The target was RNA polymerase subunit sigma-70 from Actinomycetes, possibly a single domain of it.

Target sequence: MATRPLISLLHPDVVLHADALAVPKARPVVVRGAQTVAKSATAAASRAQFTGLALVNGLPGLAMLRHGRLCLVLTFTVTDGLITEIDVIGDPARLAALDLAVPEA

Starting minibinder sequence: NSLTEEEKEEVKKILKTPQFKALFKIGMKVLGMSKEEAIEKFWKIMNNYLRKHGKPRATLEEFIKLLEEAMN

Structure prediction before any mutation:
């Protein structure tokens, strides 16, 4: 069973950027191409119990909260109906600077 | 206790973005949400956003009307 539903939303040349604090290797990561990005994004989304829809600086995004604390945010750039860029934010200083709206209780 | 016309236009502007449409699909296809669940989550997110910006809450009925208008 493929990652087909997510891959259909991705531009073929999509780029995912993750900061050092968003990944276990503790180094910034760049992933290119729809198939590779879909694998990376699907693995992150597999923690769906901690990940939900959010507005991030007035734009749609995803937020991961654990024990009531914000751990990770994804933002999406969309061009011509396809996702062309994904920014994965784990750095606490970057997270603190976001205007984040998660679902109210 | 309801949104002004100006506030309604601001909400519709957000709902009309390609990013909103893509995230709606992500909610359903990746996170496993039903259409109804996705609408409810966006309604709750929009109300948190409105509250943070000093605006009144939208009712679910009002939100659904704005969503329908944004989709047309």
């Amino acid at each position: 069973m493929a990652t087909r539903p997510l891959i259909s939303l991705l531009h073929p040349d999509v780029v995912l950027h993750a900061d050092a604090l968003a990944v276990p290797k503790a180094r910034p990561v760049v992933v290119r191409g729809a198939q590779t990005v879909a694998k990376s994004a699907t693995a992150a989304a597999s923690r769906a119990q901690f990940t939900g829809l959010a507005l991030v600086n007035g734009l749609p995004g995803l937020a991961m909260l654990r024990h009531g604390r914000l751990c990770l945010v994804l933002t999406f750039t969309v061009t011509d109906g396809l996702i062309t860029e994904i920014d994965v934010i784990g750095d606490p200083a970057r997270l603190a600077a976001l205007d984040l709206a998660v679902p109210e209780a | 206790n309801s949104l002004t016309e100006e506030e309604k236009e601001e909400v519709k502007k957000i709902l009309k973005t390609p990013q909103f449409k893509a995230l709606f699909k992500i909610g359903m296809k990746v996170l496993g949400m039903s259409k109804e669940e996705a609408i409810e989550k966006f309604w709750k997110i929009m109300n948190n956003y409105l509250r943070k910006h000093g605006k009144p809450r939208a009712t679910l009925e009002e939100f659904i009307k704005l969503l329908e208008e944004a989709m047309n």

All structures and binding effects described here were predicted by computation, and none was measured experimentally.

The first variant combined Ile26Phe in binder helix 2 with His53Arg in helix 3, and its predicted affinity was higher than that of the starting design. Ile26 had touched target Leu9 and Phe76, whereas the larger aromatic ring lay against Leu6, Leu9 and Leu62, plausibly covering this hydrophobic patch better. Arg53 replaced a hydrogen bond to target Asp99 with a salt bridge. Either change could have been responsible, and both were carried forward in what became the current lead.

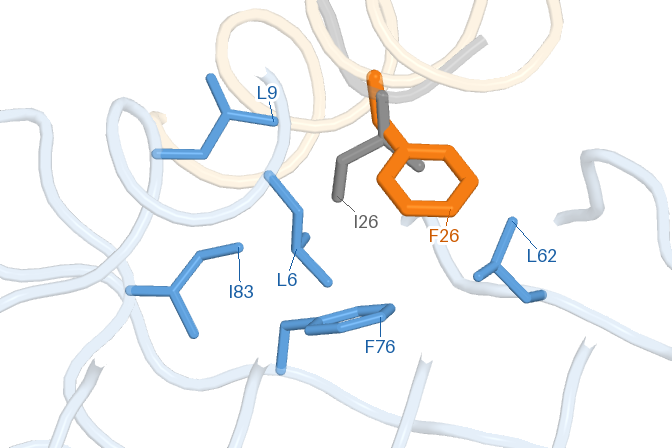
Ile26Phe is shown with target Leu6, Leu9, Leu62 and Phe76, with the old side chain gray, the new one orange and target residues blue. Dashes in these pictures mark polar contacts in a single prediction; the text counts only contacts that most of the models share.

Together, Ile45Thr, Tyr49Arg and Arg57Ser were expected to reduce affinity greatly. In helix 3, Thr45 kept most of the isoleucine's neighbors and hydrogen-bonded to the backbone of target Leu53, but put a polar group in largely nonpolar surroundings. Arg49 retained target Leu55 while losing Gly58, and Ser57, in the following loop, gave up the salt bridge to target Glu104.

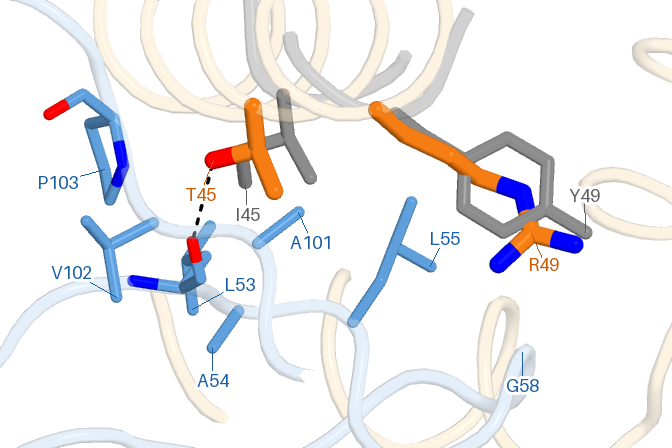
Ile45Thr and Tyr49Arg are shown with target Leu53, Leu55, Gly58 and Pro103.

With Phe42Leu, Lys44Leu and Asn47Ser, all in helix 3, predicted affinity was far lower. Leu42 no longer reached target Leu53. Leu44 preserved the backbone hydrogen bond to target Glu104 but otherwise touched only Pro103. Position 47 was marginal to the interface before and after, making the other two changes the likelier causes.

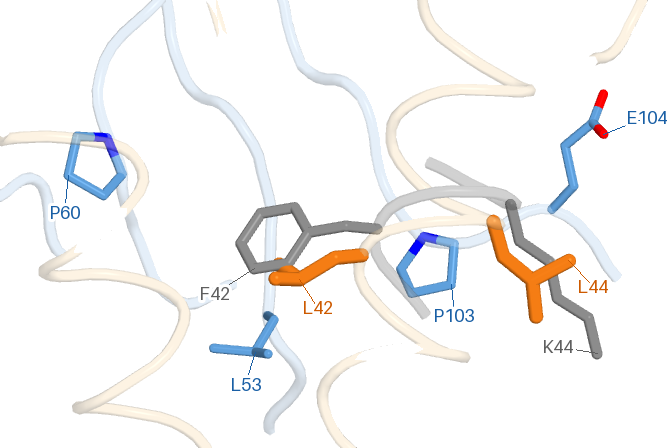
Lys44Leu and Phe42Leu are shown with target Leu53, Pro60, Pro103 and Glu104.

Gln19Ile, Ala22Met and Tyr49Asn also gave a much lower predicted affinity. In helix 2, Ile19 extended its contacts from target Pro60 to Leu59, Phe76 and Val78, while Met22 settled against Leu9, Val78 and Ile83, which alanine had only grazed. Asn49 lost target Gly58. Removing the tyrosine ring may have outweighed the added hydrophobic contact, or the new side chains may have fitted poorly.

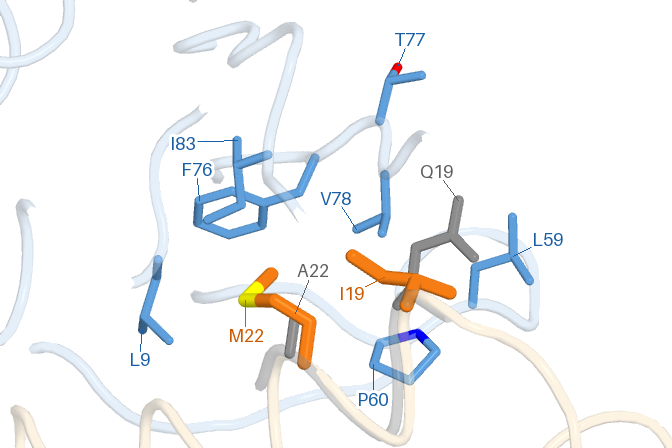
Gln19Ile and Ala22Met are shown with target Leu9, Pro60, Val78 and Ile83.

A variant carrying Leu23Phe, Lys41Arg and Arg57Ser was expected to reduce affinity sharply. Leu23, in helix 2, had nestled among target Leu53, Pro60, Gly61, Leu62 and Phe76. Phenylalanine lost both leucines despite its greater size, suggesting a mismatch of shape. Arg41 kept the lysine's partners, while Ser57 again lacked the salt bridge to target Glu104.

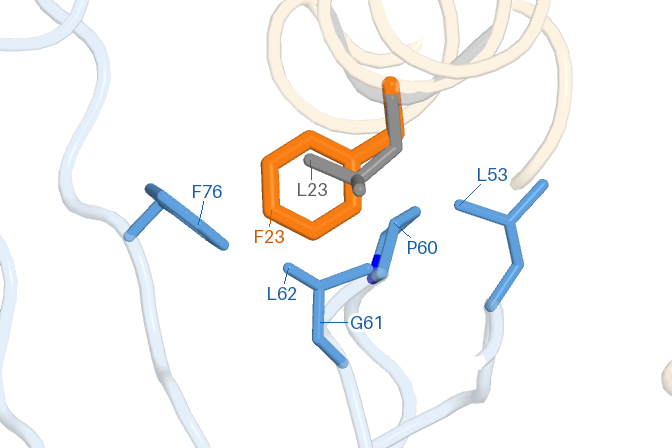
Leu23Phe is shown with target Leu53, Pro60, Gly61, Leu62 and Phe76.

The single reversion Arg53His was expected to enhance affinity, and this variant became the current lead. Histidine restored the hydrogen bond to target Asp99 in place of the salt bridge, and binder Tyr49 regained contact with target Ala101. The compact ring may have suited this spot better than a long, flexible charged chain. Only Ile26Phe now separated the lead from the start, so the earlier predicted gain could be assigned to Phe26.

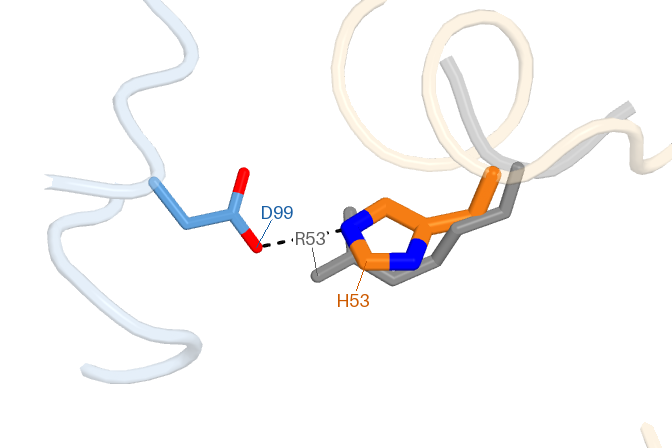
Arg53His is shown with target Asp99.

Predicted affinity was much lower after Gln19Trp, Ala22Tyr and Phe42Ile. In the current lead, Gln19 hydrogen-bonded to the backbone of target Phe76, a bond that tryptophan gave up as it reached toward Leu55 and Gly58. Tyr22 added contact with target Leu9 and a hydrogen bond to the Gly81 backbone, but Ile42 lost Pro60 and scarcely reached Leu53. Binder residues 17, 18 and 20 also lost contacts, suggesting that the bulky rings displaced the start of helix 2.

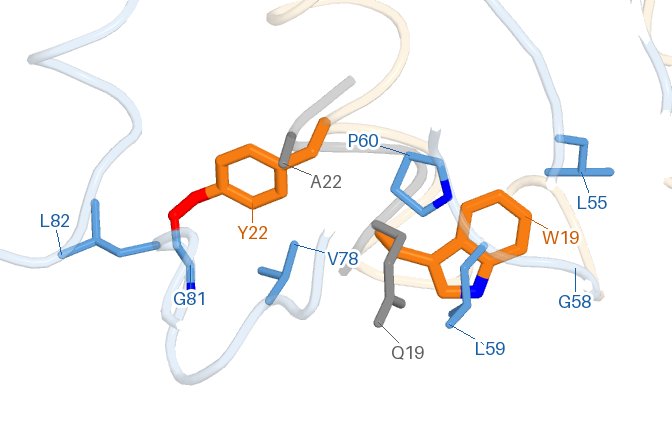
Gln19Trp and Ala22Tyr are shown with target Leu55, Pro60, Val78 and Gly81.

On its own, Arg57Asn was expected to reduce affinity greatly. The short, neutral side chain could not maintain the salt bridge to target Glu104, and binder Lys44 lost its backbone hydrogen bond to the same residue. Binder Arg51 formed a substitute salt bridge, evidently without compensating. Arg57 therefore seemed to help hold the target's C-terminal tail in position.

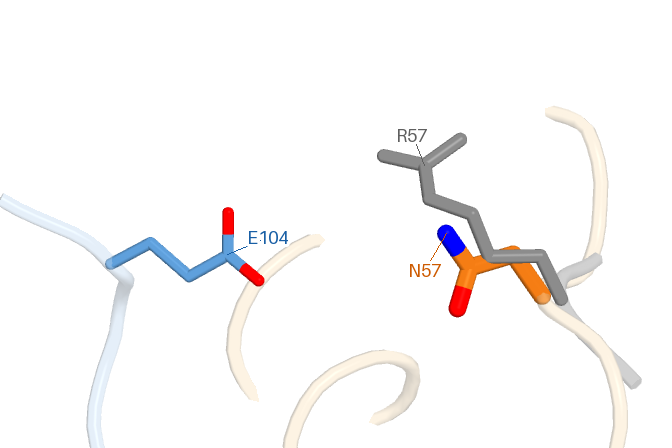
Arg57Asn is shown with target Glu104.

Pairing Ala22Phe with Arg57Lys left predicted affinity far lower. Lysine preserved the salt bridge to target Glu104. Phe22 left target Val78 for Leu6, Leu9, Phe76 and Ile83, while binder Phe26 lost Leu9 and Val30 lost Pro5. Competition between neighboring rings was a plausible cause, although lysine may also have been an imperfect substitute for arginine.

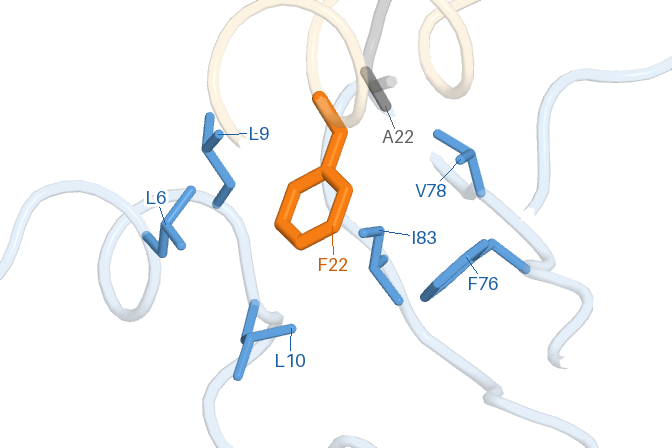
Ala22Phe is shown with target Leu6, Leu9, Phe76, Val78 and Ile83.

For Pro18Phe with Ile45Phe, predicted affinity was far lower, and the binder could not be placed reliably. Pro18 had rested against target Val78, and Ile45 against Leu53, Ala54, Leu55 and Pro103. A ring may have been too large for the latter site, but the new contacts could not be interpreted.

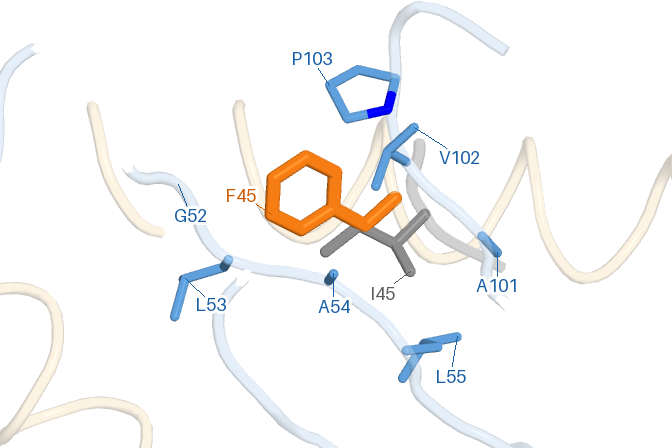
Ile45Phe is shown with target Leu53, Ala54, Leu55 and Pro103.

The combination of Phe26Leu, Met46Val and Asn47Arg was expected to reduce affinity substantially. Leu26 touched target Leu9 and Phe76, as the original isoleucine had, and lost Leu6 and Leu62. The shorter Val46 fell away from target Leu55. Arg47 gained a salt bridge to target Glu104, but binder Arg57 lost its own, so one ion pair merely replaced another.

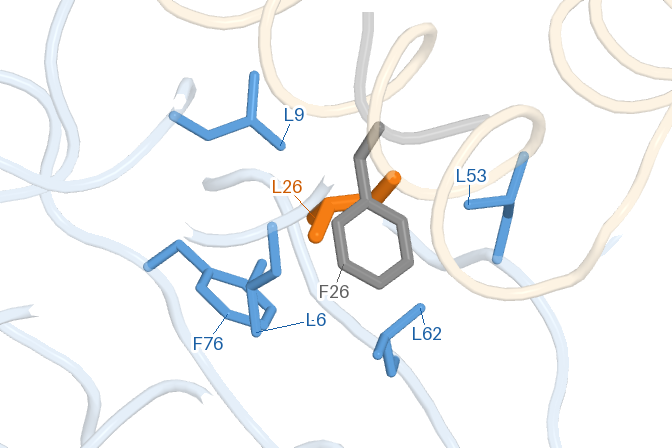
Phe26Leu is shown with target Leu6, Leu9, Leu62 and Phe76.

Thr17Ser and Lys44Glu together produced a much lower predicted affinity. In the loop before helix 2, serine lacked the threonine's methyl group and lost target Leu59. Glu44 remained beside target Pro103 and Glu104, but the backbone hydrogen bond disappeared. Reversing the charge next to an acidic tail was probably unfavorable, though its effect was not isolated.

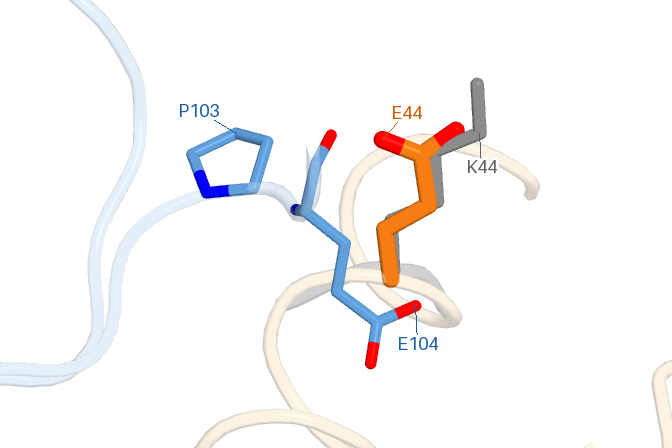
Lys44Glu is shown with target Pro103 and Glu104.

Introducing Asn48Glu and Tyr49Asp into helix 3 was expected to reduce affinity by a wide margin. Glu48 lost the asparagine's hydrogen bond to the backbone of target Val102 and lay near Glu104. Asp49 lost target Gly58 and Ala101 and lay near Asp99. Each new carboxylate thus faced a like charge, making repulsion a likely contributor.

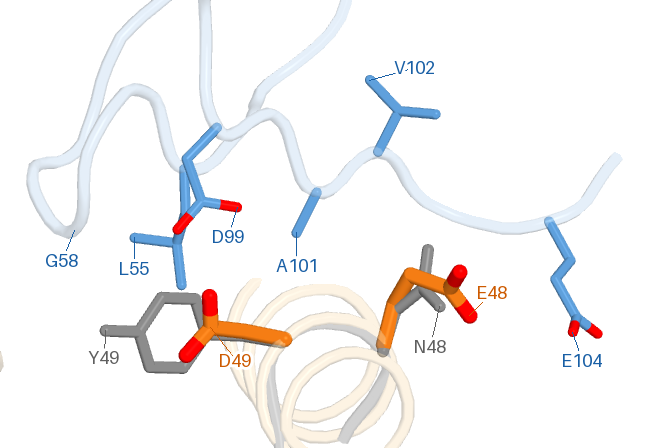
Tyr49Asp and Asn48Glu are shown with target Leu55, Asp99, Val102 and Glu104.

With Phe20Tyr, Phe26Lys and Asn47Tyr, predicted affinity was far lower and the modelled arrangement was uncertain. Phe20 had contacted target Pro60, while Asn47 had been peripheral. Placing a charged lysine where Phe26 had covered target Leu6, Leu9 and Leu62 was the most obvious chemical liability, although no dependable contacts were available to confirm this.

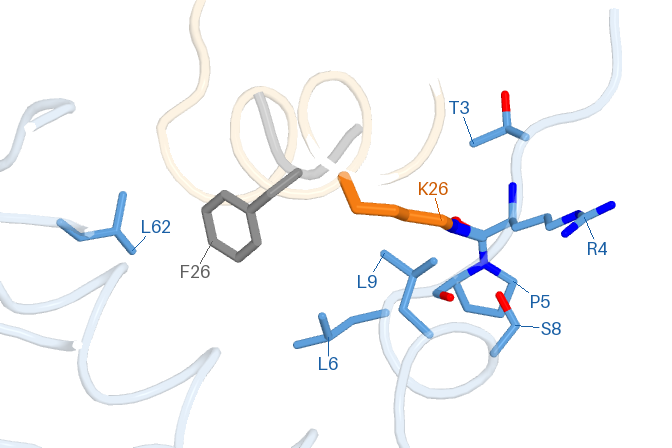
Phe26Lys is shown with target Leu6, Leu9 and Leu62.

When Asn48Glu was made alone, predicted affinity was lower. Glutamate touched target Ala101 and Val102 but no longer hydrogen-bonded to the Val102 backbone, consistent with its lack of a side-chain hydrogen donor. The decline was smaller than in the variant that also carried Tyr49Asp, implying that Asp49 had imposed a further cost.

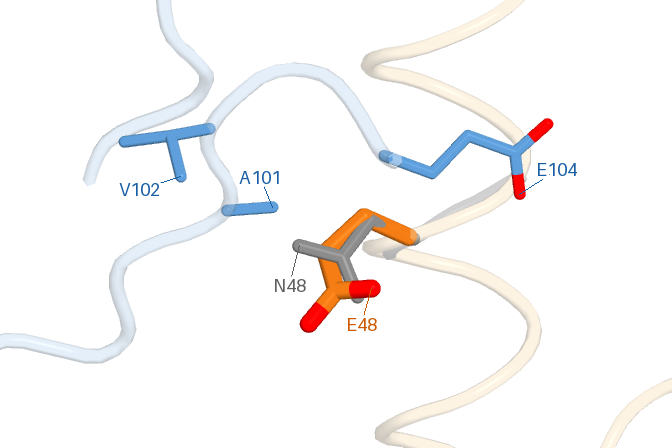
Asn48Glu is shown with target Ala101, Val102 and Glu104.

Lys29Gln, Lys41Phe and Lys52Leu were jointly expected to reduce affinity severely, and they yielded no trustworthy model of the complex. Lys29 had only skirted the target, but Lys41 had lain against its Leu53 and Pro103, and Lys52 had hydrogen-bonded to its Leu100 backbone. Leucine's side chain could not supply that bond, and the loss of positive charge may have mattered near the acidic tail.

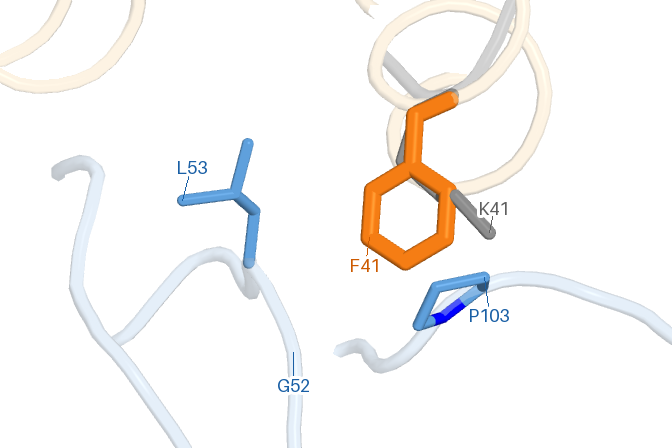
Lys41Phe is shown with target Gly52, Leu53 and Pro103.

After Pro18Leu and Tyr49Met, predicted affinity was far lower, again with the binder's position unresolved. The changes removed the proline next to target Val78 and the aromatic ring spanning target Leu55, Gly58 and Ala101. Both replacements were hydrophobic, hinting that shape mattered at one or both sites, but the cause remained unclear.

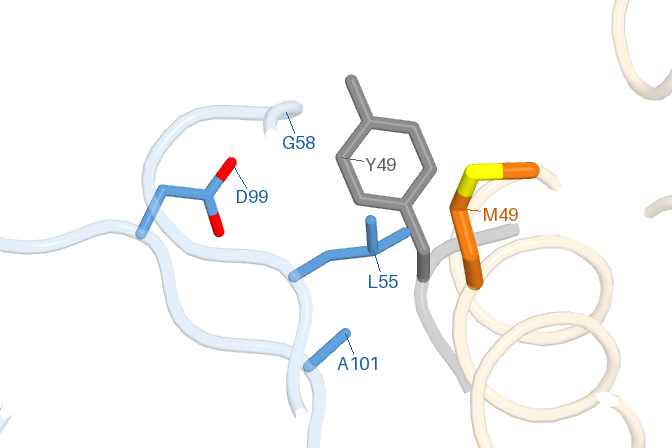
Tyr49Met is shown with target Leu55, Gly58 and Ala101.

A variant with Ala22Val, Ala58Val and Met71Gln was expected to enhance affinity and became the current lead. Val22 retained target Val78 and added Gly81 and Ile83, apparently filling a small hydrophobic space without the bulk of methionine or an aromatic ring. Binder positions 58, in a loop, and 71, in helix 4, made no lasting target contact before or after. Val22 was therefore the likeliest contributor, although the changes were not tested separately.

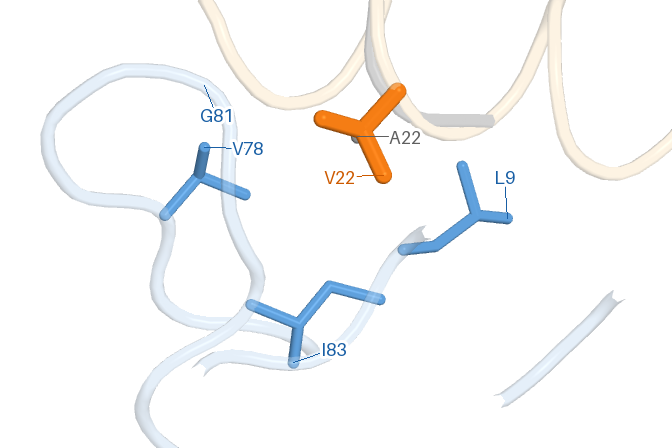
Ala22Val is shown with target Val78, Gly81 and Ile83.

This lead was the best design overall, carrying Ala22Val, Ile26Phe, Ala58Val and Met71Gln. Its interface was modelled with confidence, and its predicted affinity was far higher than that of the start.

Final sequence: NSLTEEEKEEVKKILKTPQFKVLFKFGMKVLGMSKEEAIEKFWKIMNNYLRKHGKPRVTLEEFIKLLEEAQN

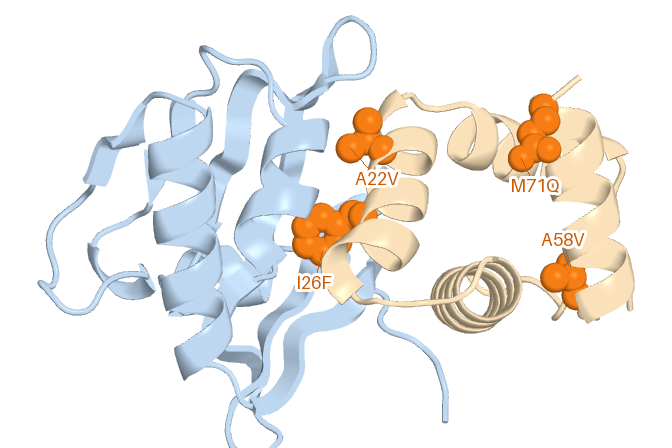
The final complex is shown with the target pale blue, the binder pale orange and the side chains that differ from the start as orange spheres.

The predictions favored a binder with closely fitted hydrophobic side chains on helices 2 and 3. The clearest gain came from phenylalanine at binder position 26, against target Leu6, Leu9 and Leu62. The best design also placed a small branched residue at 22, by target Val78 and Ile83, and kept Leu23, Phe42, Ile45, Met46 and Tyr49 over the surface around target Leu53, Leu55 and Pro60. Support for these choices came from combined changes and was less direct.

Along the target's acidic tail, the predictions favored hydrogen donors and well-placed positive charge. Single changes supported binder Asn48 at the Val102 backbone, His53 rather than arginine at Asp99, and Arg57 at Glu104, while grouped changes were consistent with keeping Lys44 and Lys52. The features to avoid, on this computed evidence, were acidic residues facing the tail, bulky replacements at binder positions 19, 22, 23 and 45, and loss of the rings at 26, 42 and 49. Extra contacts or a new salt bridge did not by themselves ensure higher predicted affinity.